# Tuning an antibody Fv against a DUF3284 protein

The target was a DUF3284 domain-containing protein from Lactobacillaceae: MRTDTLSYKYHYQAKKVDLFRVLIREQLTYFRRSDPTIKALEPGTKIQTHLQTKLNKLETENTMVVKQIVTDELFQLETTQQGGVIVQTFKFEQDRHGRERLVYSEQNTFDQSRSQMNFMVMGGLYKFFYNRGIKKRMQYLDNLALSA

The starting Fv was: VH: DVQLQESGPSLVKPSQTLSLTCSVTGDSVKNNNWSWIRKFPGNRLEYMGYVNTSGDTYYNPSLKSRISITRDTSKNQYYLDLNSVTTEDTATYYCANKVMYYWGQGTLVTVSA VL: DIVLTQSPATLSVTPGNSVSLSCRASQSVSRFLHWYQQKSHESPRLLIKYAFARESGIPSRFRGRGRGTRFRLSINSVETEDFGMYFCQQDKTLPYTFGGGTKLEIK

Structure prediction before any mutation:
Amino acid sequence: MRTDTLSYKYHYQAKKVDLFRVLIREQLTYFRRSDPTIKALEPGTKIQTHLQTKLNKLETENTMVVKQIVTDELFQLETTQQGGVIVQTFKFEQDRHGRERLVYSEQNTFDQSRSQMNFMVMGGLYKFFYNRGIKKRMQYLDNLALSA
Amino acid sequence: DVQLQESGPSLVKPSQTLSLTCSVTGDSVKNNNWSWIRKFPGNRLEYMGYVNTSGDTYYNPSLKSRISITRDTSKNQYYLDLNSVTTEDTATYYCANKVMYYWGQGTLVTVSA
Amino acid sequence: DIVLTQSPATLSVTPGNSVSLSCRASQSVSRFLHWYQQKSHESPRLLIKYAFARESGIPSRFRGRGRGTRFRLSINSVETEDFGMYFCQQDKTLPYTFGGGTKLEIK
């Protein structure tokens, strides 16, 4: 079993409250596409998802669960796939200079070697974020929060 | 790491209220959904209910409104009250988060005259 | 309520041999079925979540499979620390329910 961690730090321009609200709203929209009876995200909210990998066009059935939500501080998802588990974490914090930042991280645990990035999980983001870099995803959320 | 610990009396008389406390460390009670589960003699497990982050509750209908789950976010604790107990309520009681990744050590409560 | 039926109730095995435990649900729980181990005087320990995913720190000799109404937990090459009770649990539908357990004991 192998665990990989990816981390990206982003100094956002929007107000923290607005960026957190947008993040949750986008994730709720994704969850509701799979289960329209979901009215809000809370720890334990879960869906079955079908994700298509970059290298394999066959969809896989996955379980995505909200692991933690701490308003204006933390949002964490766990996706269980065949061959591995992916934990995505969005943490709002201050850097060593007191500046506000959003830290995105992925912890990927595999039964076998991660192959050809088959486990790049979209994490409940809209399809148009597919294959975008982490920075572009953060900029999109930030811009959405600024225009709200 | 999240840790949960049950506390309360080990002996309760029939018709009384069984009251237990779960003390949580490593997480804030306000930030998760918290559950009570009990294990009867003979290894049968029963899910009793939860309290969510909004303070709303779910109770297993089998407990016939005898159950109350509450919390105190300032003490970082949540509670079980089970009214009008009988000897059939003798069990080991566990606190756990709703997804049951973290469990307390369990506390045996005997209901006896 | 969704009834989970575990079989066998007791399974005697010599260390080194492999075993398979069964859990059957009275109606579909999708993949929302989990396996717990409970040793004497301990709390339940999550082994397998969502039918097949091992929890962190669980040895690879534990493998889960199934979906819908039929699930299995396999333990390849049972070790002495594996003896104890095994429960399946569903969280598809409230109230969440547990199986009656399988006791794994030394032969």

The site lay mostly on the target's strands, including G44, K46 to Q48, E61, T63, V65 to V70, E78 and T80. Loop residues such as E42, P43 and Q82 completed a surface that mixed charged, polar and small hydrophobic side chains.

Antibody residues are marked HC (heavy chain) or LC (light chain), with numbering sequential along each chain shown. A script chose the changes, making each mutant from the best design so far, called the working design. All structures and binding outcomes here were computed by a model, and none was measured.

## 1. HC T53L + LC F32L

Predicted binding was reduced by HC T53L + LC F32L. Leucine replaced a small polar residue in CDR-H2 and an aromatic one in CDR-L1. Neither the starting Fv nor this mutant could be placed reliably on the target, so contacts offered no explanation. The starting Fv remained the working design.

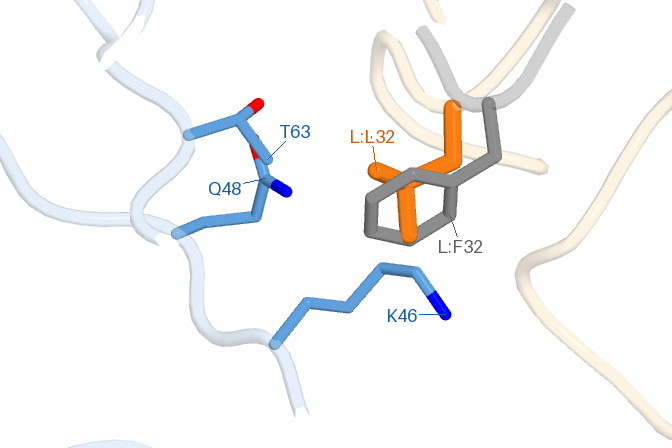
LC F32L is shown with the old side chain in gray, the new one in orange, and target K46, Q48 and T63 in blue. The close-ups each come from a single predicted structure, whose polar contacts are dashed; a bond that most other predictions lack is treated as absent in the text.

## 2. HC T53R

HC T53R was computed to be unfavorable and was dropped. It put a long, positively charged side chain into CDR-H2, but the binding orientation remained uncertain, and no partner could be assigned to either the threonine or the arginine.

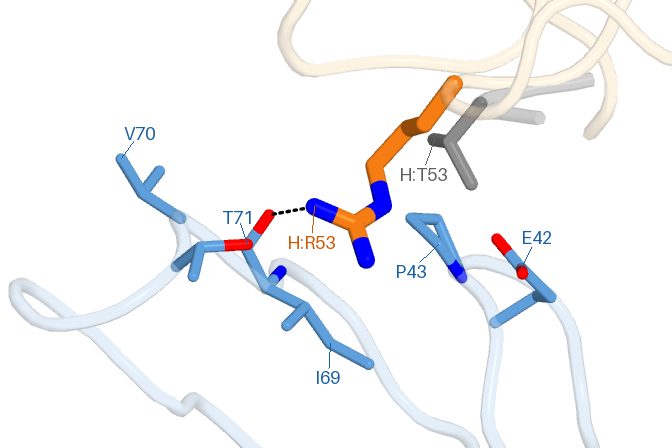
HC T53R is shown with target E42, P43, I69, V70 and T71.

## 3. LC Y50N

LC Y50N was predicted to diminish binding, so the tyrosine stayed. Asparagine offers much less packing surface than an aromatic ring, which may have mattered in CDR-L2, although there was still no dependable complex in which to check that idea.

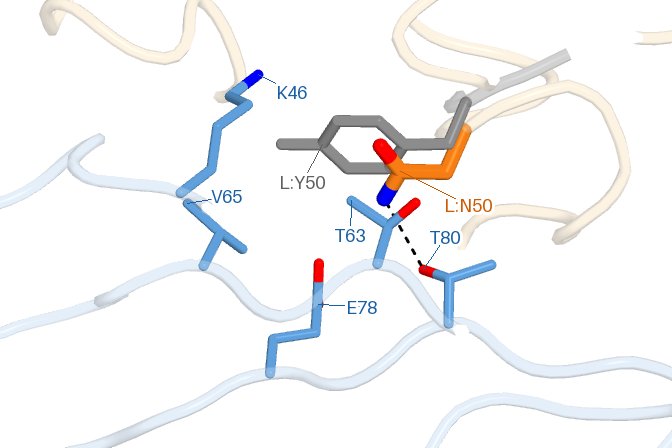
LC Y50N appears beside target K46, T63, V65, E78 and T80.

## 4. HC Y101W

With HC Y101W, predicted binding was improved, and this mutant became the working design. An interface could now be described, yet the new CDR-H3 tryptophan made no consistent contact with the target. Its larger ring may have supported the loop or the pairing of the two chains, but direct contacts did not explain the gain.

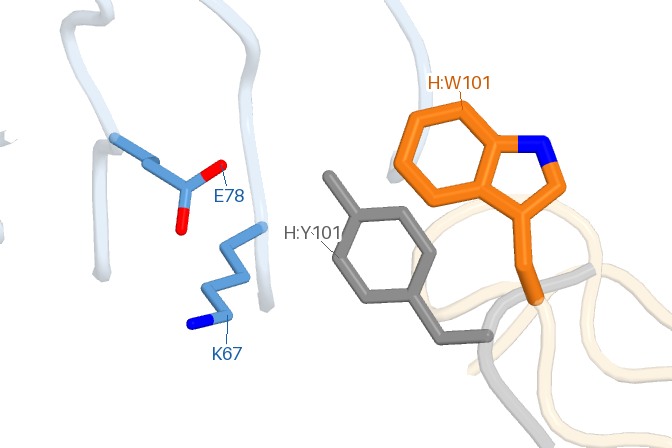
HC Y101W is drawn with target K67 and E78.

## 5. HC M100Y

HC M100Y was predicted to boost binding and was carried forward. Neither methionine nor tyrosine engaged the target steadily from this CDR-H3 position. The differences appeared in other loops: HC N52 began to pack against target E42, while HC N33 lost its hydrogen bond to the backbone of target P43. This suggested an indirect effect on how the Fv sat.

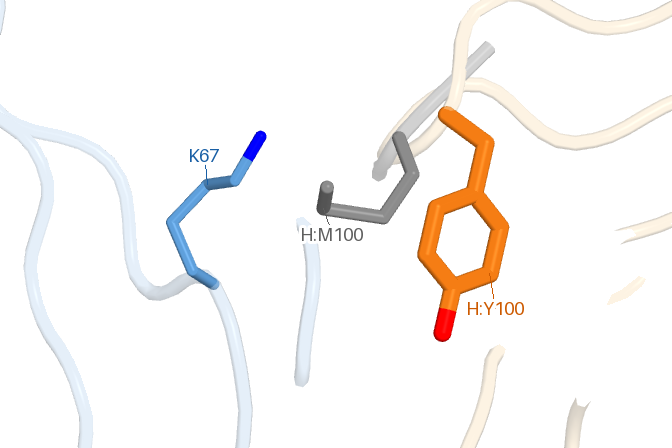
HC M100Y is shown with target K67.

## 6. HC T53R + HC Y100N

The pair HC T53R + HC Y100N was computed to be favorable, and both changes entered the working design. HC T53 had simply rested against target P43. The arginine packed against target E42, P43 and I69, formed a salt bridge with E42, and hydrogen-bonded to it through its own backbone. Arginine suits such a patch, since its long stem can lie on hydrophobic residues while its tip meets a carboxylate.

Next door, HC S54 gained backbone and side-chain hydrogen bonds to target E42. HC N100 only grazed target K67, where the tyrosine had lacked a steady partner. Some contacts were lost: HC N32 packing on target P43, the HC N52 hydrogen bond to target E42, and the LC D91 salt bridge with target K46.

HC T53R alone had been unfavorable in mutant 2, so any benefit from it probably depended on the altered CDR-H3. The contributions of the two changes could not be separated.

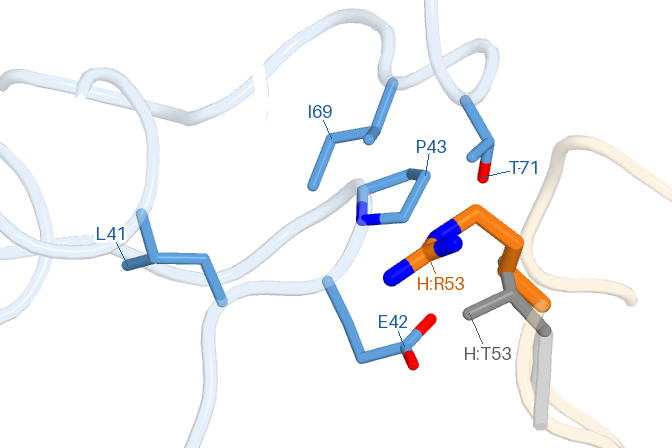
HC T53R appears with target L41, E42, P43, I69 and T71.

## 7. LC F32W + LC A53G

Predicted binding was sharply reduced by LC F32W + LC A53G, and neither was kept. LC F32 had packed against target K46, I47, Q48 and T63, while LC A53 had only brushed target T80. The mutant had no reliable binding orientation. Tryptophan may have been too large for the phenylalanine's place, or glycine may have loosened CDR-L2.

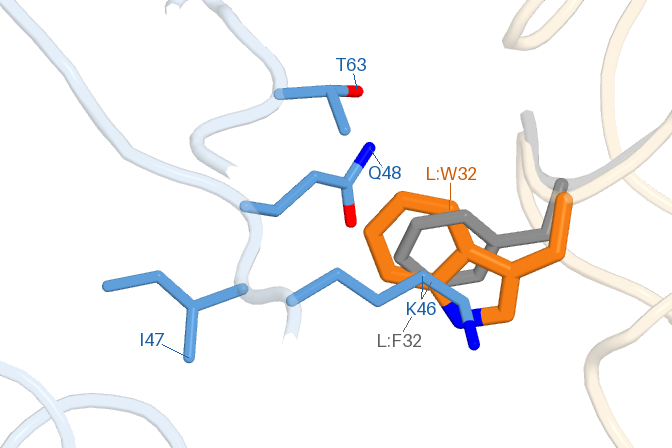
LC F32W is drawn with target K46, I47, Q48 and T63.

## 8. HC N31S + LC F32Y

HC N31S + LC F32Y was computed to be strongly unfavorable and was discarded. HC N31 had lain against target V70, and LC F32 against the patch around target K46 and T63, but the mutant could not be positioned with confidence. Serine might have fallen short of the valine, or the tyrosine hydroxyl might have lacked room or a polar partner. The pair did not reveal which change was responsible.

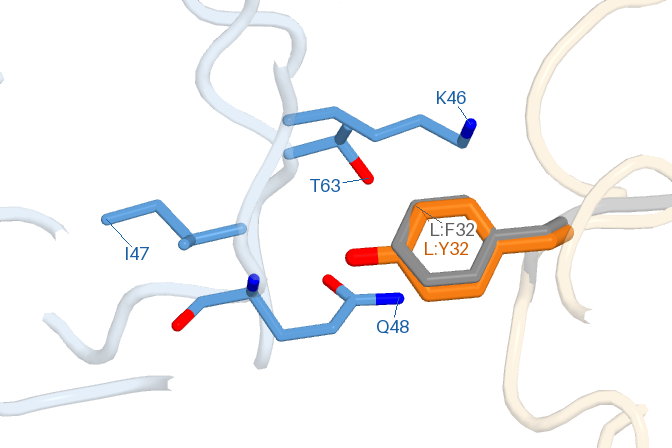
LC F32Y is overlaid on the earlier design's pose, with target K46, I47, Q48 and T63.

## 9. LC Y50E + LC D91E

Together, LC Y50E + LC D91E were predicted to diminish binding greatly, leaving the working design as it was. LC Y50 had covered target T63, V65 and T80, and LC D91 had packed against target K46 while hydrogen-bonding to it through its own backbone. No trustworthy complex remained afterward.

Glutamate is a poor substitute for a ring lying over threonine and valine, because burying a charge there is costly. That was a plausible cause, though lengthening the acid at LC 91 could also have disturbed the fit.

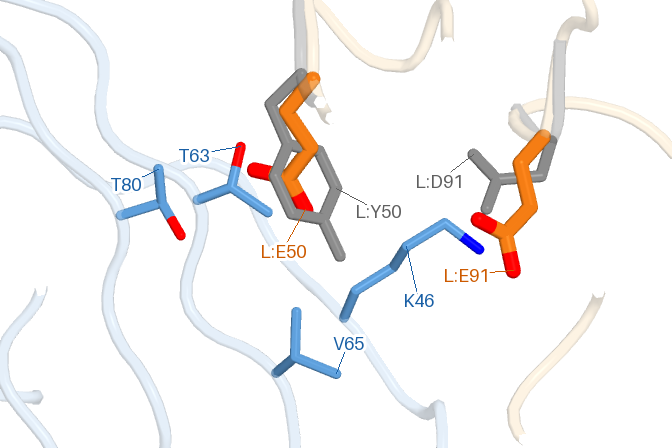
LC Y50E + LC D91E is laid onto the earlier design's pose, with target K46, T63, V65 and T80.

## 10. LC R31D

LC R31D greatly reduced predicted binding and was rejected. The arginine had made only glancing contact with target Q48 and E61, yet replacing it left the orientation unresolved. Those light contacts hardly accounted for so large a loss. Charge offered a possible reason, since an aspartate near target E61 would turn attraction into repulsion without needing to touch it.

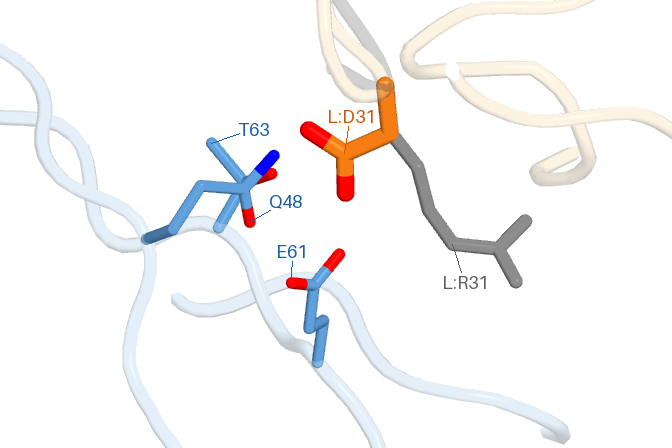
LC R31D is superimposed on the earlier design's pose, with target Q48, E61 and T63.

## 11. LC R31N + LC D91W

LC R31N + LC D91W was also computed to be highly unfavorable and was set aside. It removed the positive charge near target E61 and put a bulky ring where the aspartate had met target K46. The mutant had no well-defined placement. Lost charge complementarity and crowding were both reasonable explanations, but this pair could not show whether a neutral residue at LC 31 was tolerable alone.

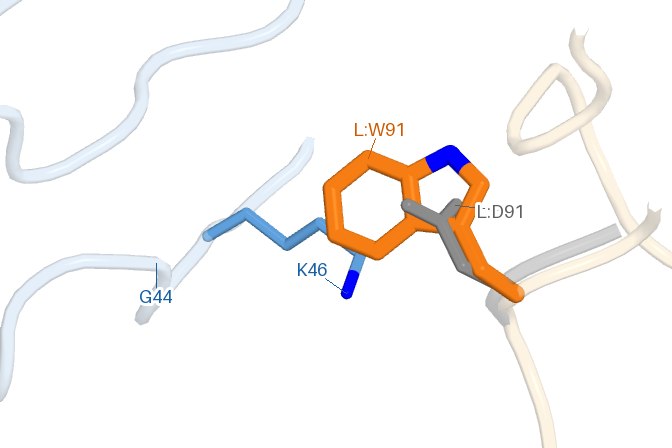
LC D91W is overlaid on the earlier design's pose, with target G44 and K46.

## 12. HC N52F

HC N52F was predicted to diminish binding severely, so the asparagine was retained. It had packed against target E42, the same glutamate held by HC R53 and HC S54. With phenylalanine, the model no longer settled on a complex. A large nonpolar ring probably crowded this polar cluster or shielded the carboxylate from water without offering a hydrogen bond.

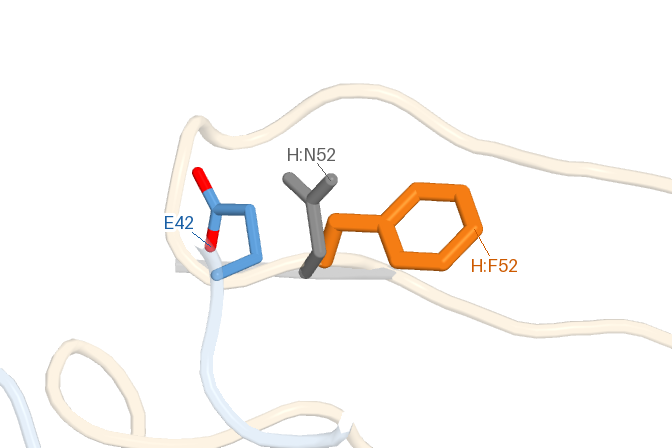
HC N52F is laid onto the earlier design's pose, with target E42.

## 13. HC N32Q + HC K98L

Predicted binding was improved by HC N32Q + HC K98L, which became the working design. HC N32 had only skimmed target P43. Glutamine, longer by a methylene, packed against that proline and hydrogen-bonded to the backbone of target K67. HC 98 had no persistent target contact as either lysine or leucine.

Elsewhere, HC N100 gained a hydrogen bond to the backbone of target K67, and LC S30 gained one to target Q48. HC R53 stopped packing against target E42, and LC K49 came close to the like-charged target K67. The glutamine's reach was the most visible explanation for the gain, but the leucine could have helped by shaping CDR-H3.

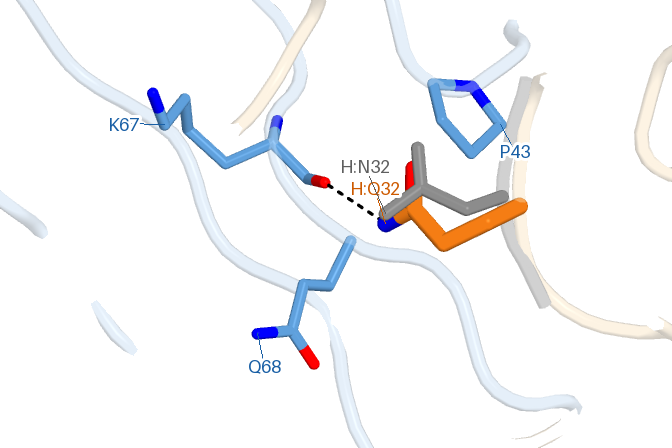
HC N32Q is shown with target P43, K67 and Q68.

## 14. LC S30T

LC S30T left predicted binding essentially unchanged, and the working design kept its serine. Threonine preserved the hydrogen bond to target Q48 and added packing against the same residue. Either hydroxyl apparently served, and the extra methyl brought no clear benefit.

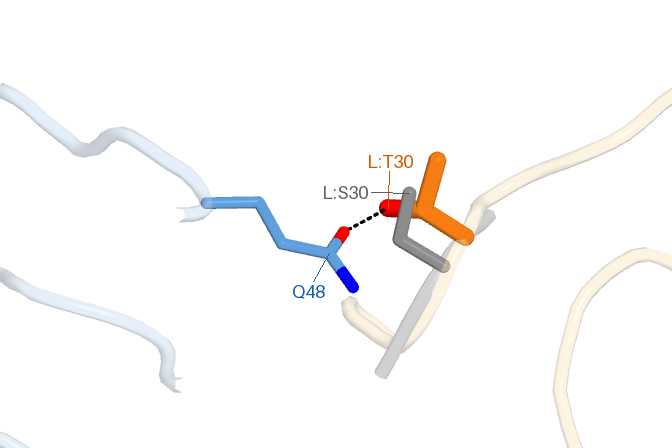
LC S30T appears beside target Q48.

## 15. HC V99Y

HC V99Y was computed to be strongly unfavorable and was not adopted. Valine had nestled against target P43, G44 and K67. Tyrosine kept the hydrogen bond from its backbone to target K67 but packed only against G44.

HC N33 gained a hydrogen bond to the backbone of target P43, but the hold on target E42 loosened: HC N52 lost its packing, and HC R53 and HC S54 lost their backbone hydrogen bonds. The larger ring seemed to have shifted the heavy chain enough to disturb a neighboring loop.

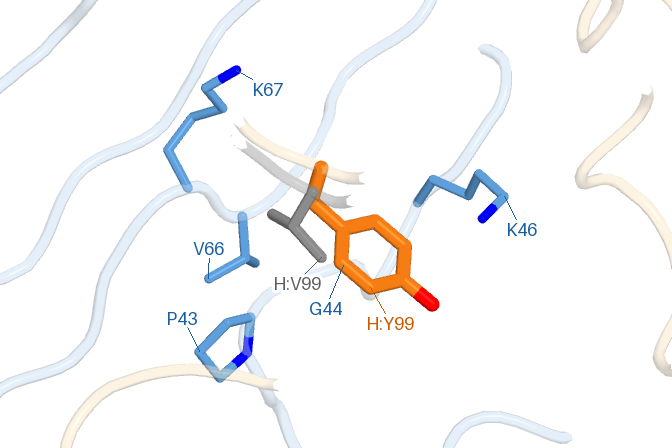
HC V99Y is drawn with target P43, G44, K46, V66 and K67.

## The final design

The best design overall was mutant 13: VH: DVQLQESGPSLVKPSQTLSLTCSVTGDSVKNQNWSWIRKFPGNRLEYMGYVNRSGDTYYNPSLKSRISITRDTSKNQYYLDLNSVTTEDTATYYCANLVNWYWGQGTLVTVSA VL: DIVLTQSPATLSVTPGNSVSLSCRASQSVSRFLHWYQQKSHESPRLLIKYAFARESGIPSRFRGRGRGTRFRLSINSVETEDFGMYFCQQDKTLPYTFGGGTKLEIK

Relative to the start, it carried HC N32Q + HC T53R + HC K98L + HC M100N + HC Y101W, with the light chain unaltered. Its predicted binding was greatly improved, and its interface was modelled with confidence.

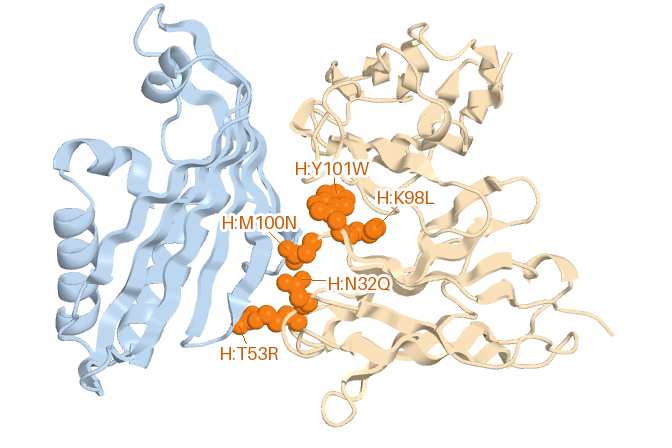
The whole final complex is shown with the target in pale blue, the Fv in pale orange, and side chains that differ from the start as orange spheres.

## What this target wants from a binder

Around target E42, the predictions favored a polar CDR-H2, with a compact HC N52 and hydrogen bonds from HC R53 and HC S54. In the final model the arginine packed against target P43 and I69 without its earlier salt bridge, so its length may have mattered as much as its charge. Nearby, they favored a small hydrophobic HC V99 against target P43, G44 and K67, with the amides of HC Q32 and HC N100 bonding to the backbone of that lysine. HC N31 covered target V70, and tryptophan was preferred at HC 101 despite lacking a steady contact.

On the light chain, the favored design laid aromatic rings across the strands: LC F32 on target K46 and T63, LC Y50 on target T63, V65 and T80, and the untested LC F52 on target T80 to Q82. A small hydroxyl residue at LC 30 met target Q48. Salt bridges joined LC D91 to target K46, and the untested framework residues LC K49 and LC R67 to target E78 and E61, respectively.

The clearest things to avoid, according to the predictions, were large aromatics at HC 52 or HC 99 and an acid at LC 31. Replacing LC F32, LC Y50 or LC D91 was also disfavored, although most of that evidence came from paired changes.